Scientist: The target is a DUF2283 domain-containing protein from Actinomycetes: MTAPRVTYDAVADAAYIYLTSEIPPGGVSNTIPVDAAAIGGTVNLDLDARGVLVGIEVLGASAKLDPSLLPEQ

The starting design is a 90-residue minibinder: DYSERYSEKVLEKAVNHYIKRAKDESNSPVVRIQKLFSGKEAVRDYLEAQGLDASKKTVNELFLKLIRERIPDLKKLLKKLGGSFKELLQ

Where do they meet?

Colleague: The binder's second and third helices lie across target strands carrying Y16, T31, L59 and the acidic D46 and E57. The loop between those helices makes backbone hydrogen bonds with target G26, G27 and V28. All structures and outcomes here are computed predictions, not assay measurements.

Scientist: Binder V31, in helix 3, rests against target V28, S29, N30 and T31. What does V31E do?

Colleague: Predicted affinity falls sharply, and the model finds no reliable placement for the binder. Glutamate probably brings too much length and charge to a close fit.

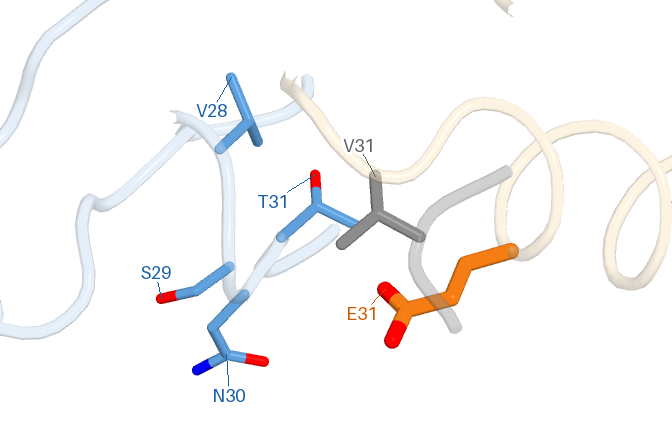
V31E overlaid on the parent's pose near target V28 to T31, with the old side chain gray, the new one orange and target residues blue. Here and below, any dashes link polar atoms that lie close in one sampled model; a bond that most other predictions lack is treated as absent in the text.

Scientist: In helix 2, H17 touches target A12. How does H17I fare?

Colleague: It is a far poorer predicted binder, with an uncertain pose. Branched isoleucine may be a bad substitute for a flat ring that can form hydrogen bonds.

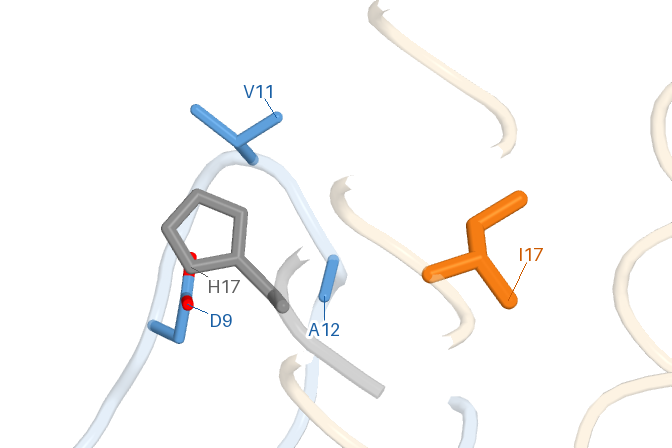
H17I overlaid on the parent's pose, beside target D9, V11 and A12.

Scientist: R21, on the same helix, lies against target Y16 and forms a salt bridge with E57. What about R21F?

Colleague: That is expected to hurt badly. No convincing complex emerges, plausibly because phenylalanine cannot pair with the target's negative charge.

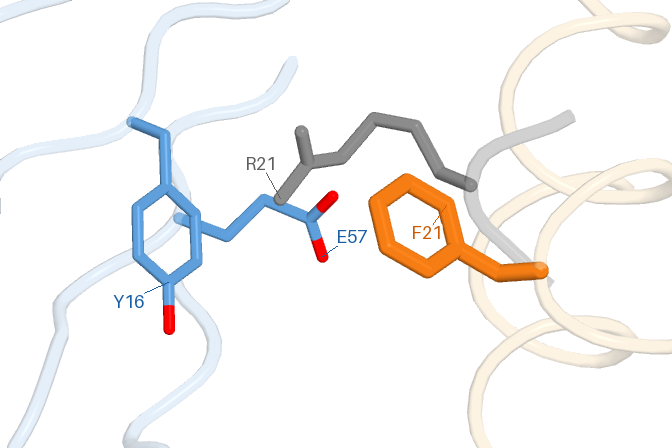
R21F with target Y16 and E57.

Scientist: And Q34D, where the helix 3 glutamine leans on target T31?

Colleague: The design is much less likely to bind, by the model, and has no dependable pose. Aspartate may be too short to reach T31, and it adds negative charge facing an acidic target.

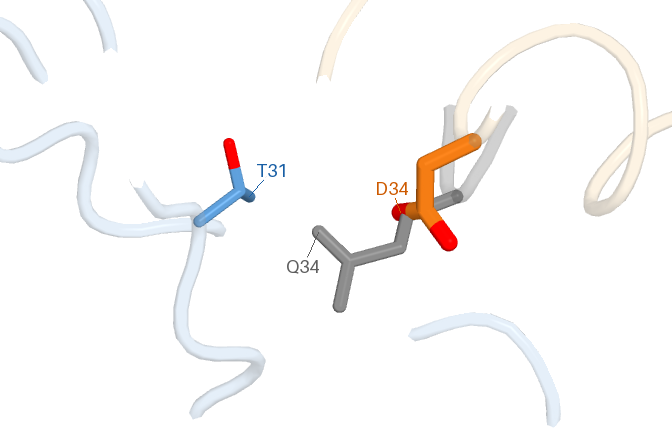
Q34D beside target T31.

Scientist: N27, in the binder's loop, only grazes target G26 and V28. What happens with N27L?

Colleague: Predicted affinity rises, and this design becomes the parent. Leucine settles against target V28, while binder R21 gains a salt bridge to D46. The hydrophobic contact probably helps seat the loop.

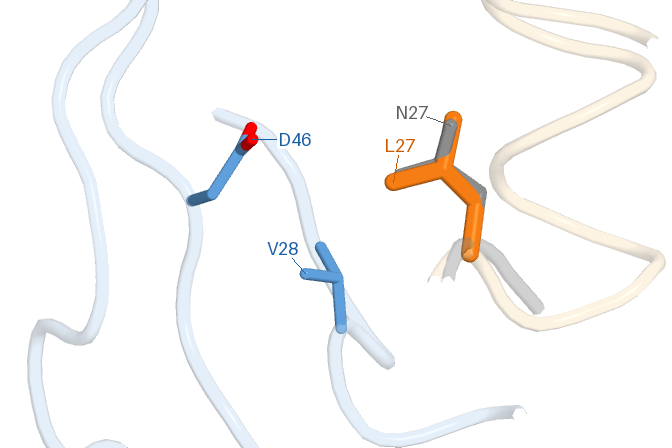
N27L with target V28 and D46.

Scientist: K35, in helix 3, hydrogen-bonds to target T31 and pairs with D46 and E57. What follows from K35A?

Colleague: It is predicted to bind far worse, and its placement becomes uncertain. Alanine can make none of those bonds, likely leaving the acidic pair short of a countercharge.

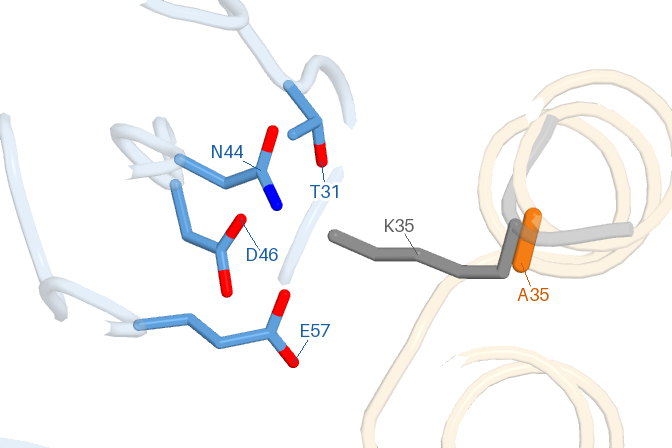
K35A among target T31, N44, D46 and E57.

Scientist: V10, in helix 2, has no consistent contact with the target. Does V10A matter?

Colleague: Predicted affinity is about level, so the parent keeps valine. Alanine just brushes target G40, suggesting a peripheral position.

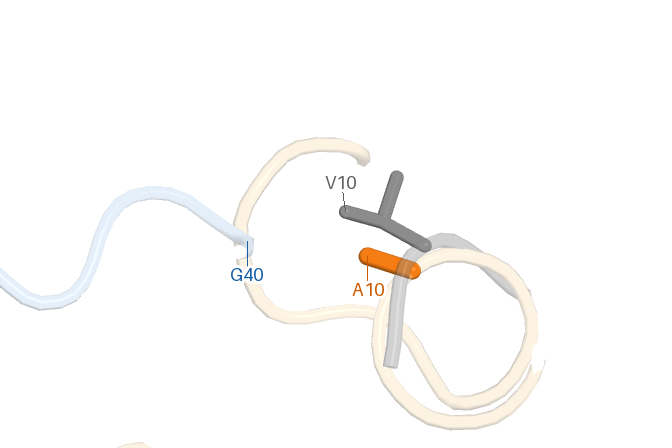
V10A near target G40.

Scientist: Back at binder V31, against target V28 through T31, what does V31Y give?

Colleague: A much poorer predicted binder, which the model cannot place with confidence. Tyrosine is uncharged, so bulk alone may be enough to spoil this fit.

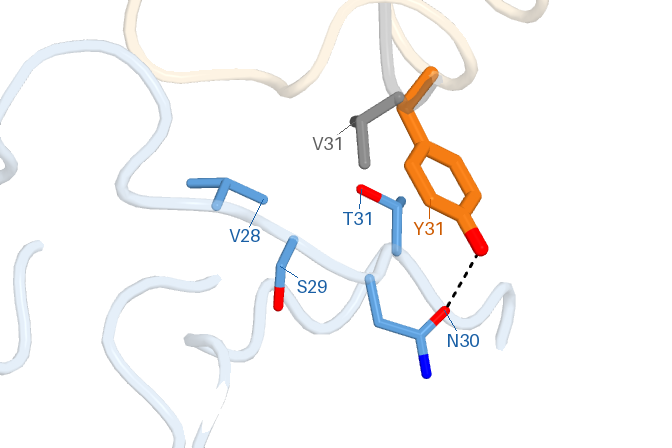
V31Y with target V28, S29, N30 and T31.

Scientist: R5, in helix 1, scarcely reaches target G40. How about R5W?

Colleague: It is expected to help, and joins N27L in the parent. Tryptophan makes no lasting contact with the target, so the contacts do not explain the gain.

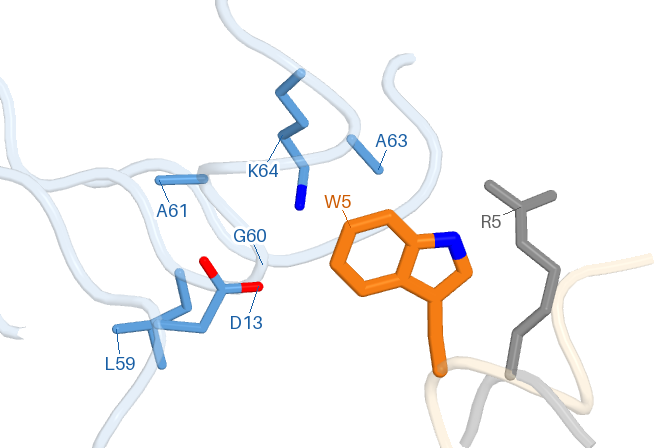
R5W with target D13, L59, G60, A61, A63 and K64.

Scientist: K20, in helix 2, forms a salt bridge with target D9. What does K20N do?

Colleague: Predicted affinity falls steeply. Asparagine has no stable partner on the target, presumably lacking the reach and charge to hold D9.

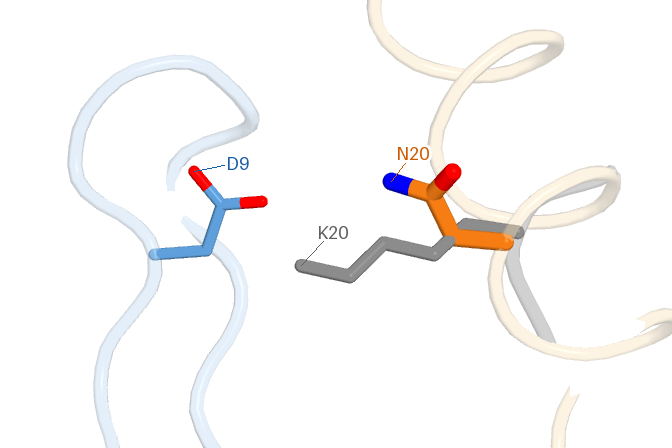
K20N beside target D9.

Scientist: Binder R21 now lies against target Y16 and E57 and bridges to both D46 and E57. And R21E?

Colleague: By the model, that design is far less likely to bind. Glutamate sits near target E57, where repulsion is likely. Binder H17 gains contact with A12, but binder Y18 loses its hydrogen bond to N44. Together with R21F, this suggests a need for positive charge here.

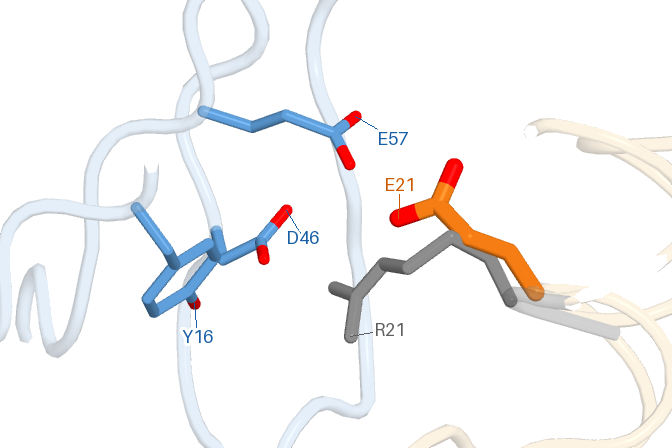
R21E with target Y16, D46 and E57.

Scientist: The loop's L27 rests on target V28. How does L27Y compare?

Colleague: It is predicted to bind much worse. Tyrosine keeps the V28 contact and hydrogen-bonds to target D46, but binder R21 loses its D46 salt bridge and its packing against Y16 and E57. The new bond seems to come at the expense of a more valuable network.

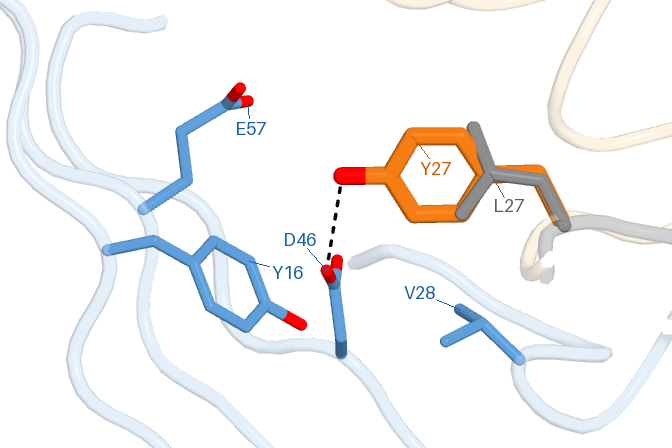
L27Y among target Y16, V28, D46 and E57.

Scientist: Binder W5 has no regular partner on the target. What about W5Y?

Colleague: Predicted binding is essentially unchanged, and tryptophan stays. Tyrosine has no regular partner either. Either ring seems to serve, for reasons the contacts leave open.

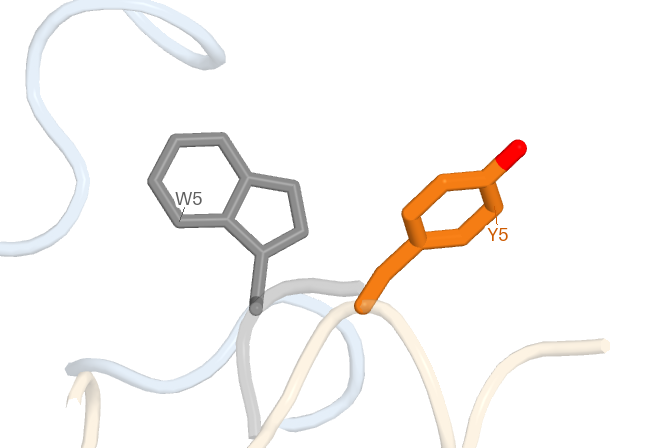
W5Y with the parent overlaid on the new pose and no target residue close enough to draw.

Scientist: And L27M, again replacing the leucine against target V28?

Colleague: That is expected to hurt, though less than tyrosine. Methionine still touches V28, but binder R21 loses its bridge to D46, and binder S26 loses its backbone bond to target G26. Leucine's shape may be what lets these neighbours sit well.

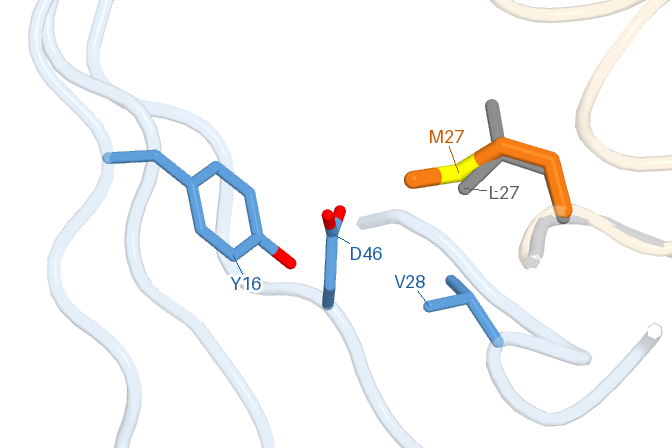
L27M with target Y16, V28 and D46.

Scientist: Binder V31 still nestles against target V28 through T31. What comes of V31W?

Colleague: Predicted affinity falls a long way. Tryptophan contacts S29, N30 and T31 and hydrogen-bonds to the S29 backbone, while binder W5 reaches target G40. However, the packing on V28 goes, as do the hydrogen bonds from binder Y18 to N44 and from the binder S28 side chain to V28. Binder Q34 also leaves T31. Like glutamate and tyrosine, tryptophan is probably too large here.

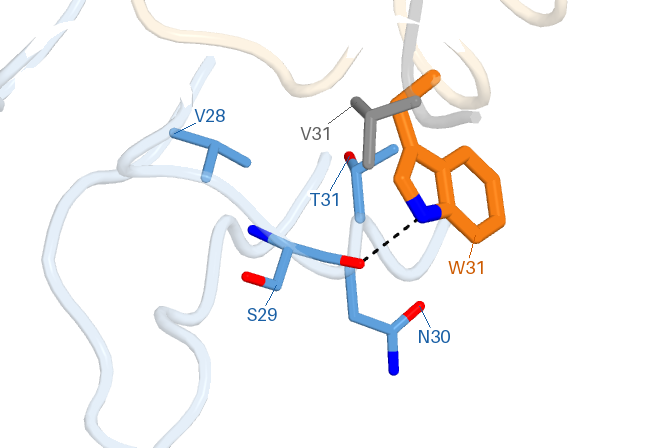
V31W against target V28, S29, N30 and T31.

Scientist: S38, in helix 3, makes no sustained contact with the target. What does S38M do?

Colleague: It gives a better predicted binder, which becomes the parent. Methionine lies against target T31, P33 and N44. Its long, flexible side chain likely fills space that serine cannot reach.

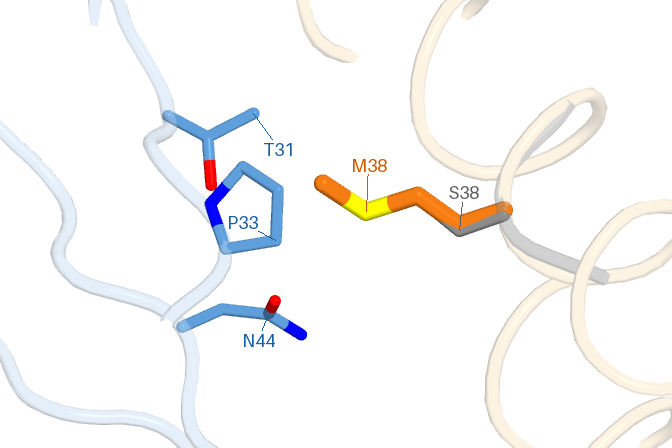
S38M with target T31, P33 and N44.

Scientist: The loop's S26 touches target I23 and makes backbone hydrogen bonds with G27 and V28. And S26T?

Colleague: It is about as likely to bind, by the model, so serine stays. Threonine keeps the same contacts, probably because those hydrogen bonds depend little on the side chain.

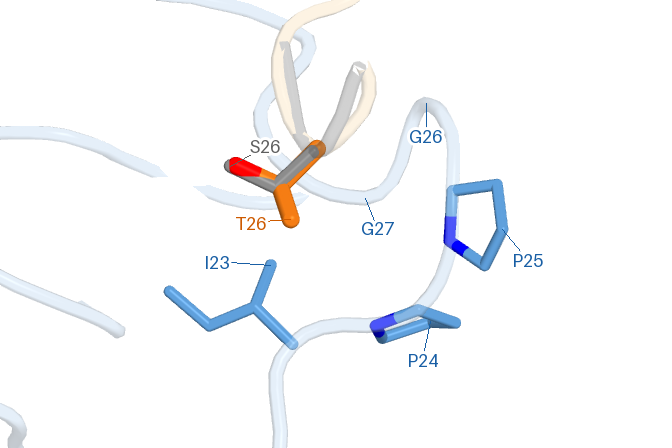
S26T beside target I23, P24, P25, G26 and G27.

Scientist: Which design is best overall?

Colleague: The one carrying R5W+N27L+S38M. It is predicted to bind far better than the start, with a confidently modelled interface: DYSEWYSEKVLEKAVNHYIKRAKDESLSPVVRIQKLFMGKEAVRDYLEAQGLDASKKTVNELFLKLIRERIPDLKKLLKKLGGSFKELLQ

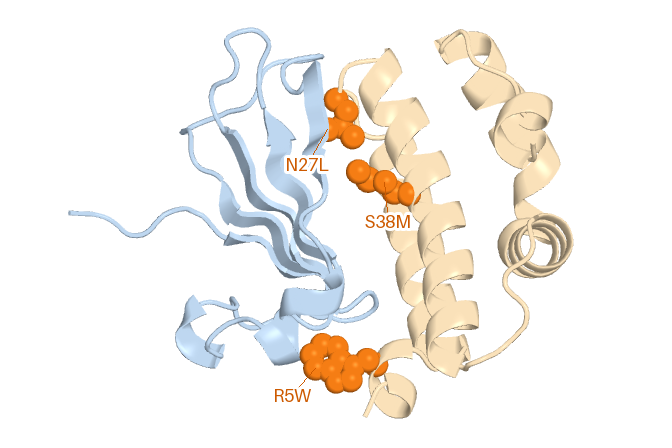
The final complex, with the target pale blue, the binder pale orange and the side chains changed by R5W+N27L+S38M as orange spheres.

Scientist: So what does this target want from a binder?

Colleague: The predictions favor long, positive side chains facing its acids: binder R21 and K35 at D46 and E57, and binder K20 at D9. They also favor nonpolar side chains sized to their spaces, with a compact valine at binder position 31, leucine at 27 against target V28, and methionine at 38 reaching T31, P33 and N44.

Polar contacts support these. In the final model, binder H17 hydrogen-bonds to target E57 and lies against A14 and L59, binder Y18 bonds to N44, and binder Q34 rests on T31. The backbones of binder E25, S26 and S28 pair with the target's loop. There is some freedom at binder positions 10 and 26, and either tryptophan or tyrosine suits position 5.

The predictions argue against removing those positive charges, placing acids at binder positions 21, 31 or 34, putting isoleucine at 17, or enlarging V31. They also disfavor methionine or tyrosine at 27, since even an added hydrogen bond is expected to be a poor trade when it disturbs the contacts around binder R21.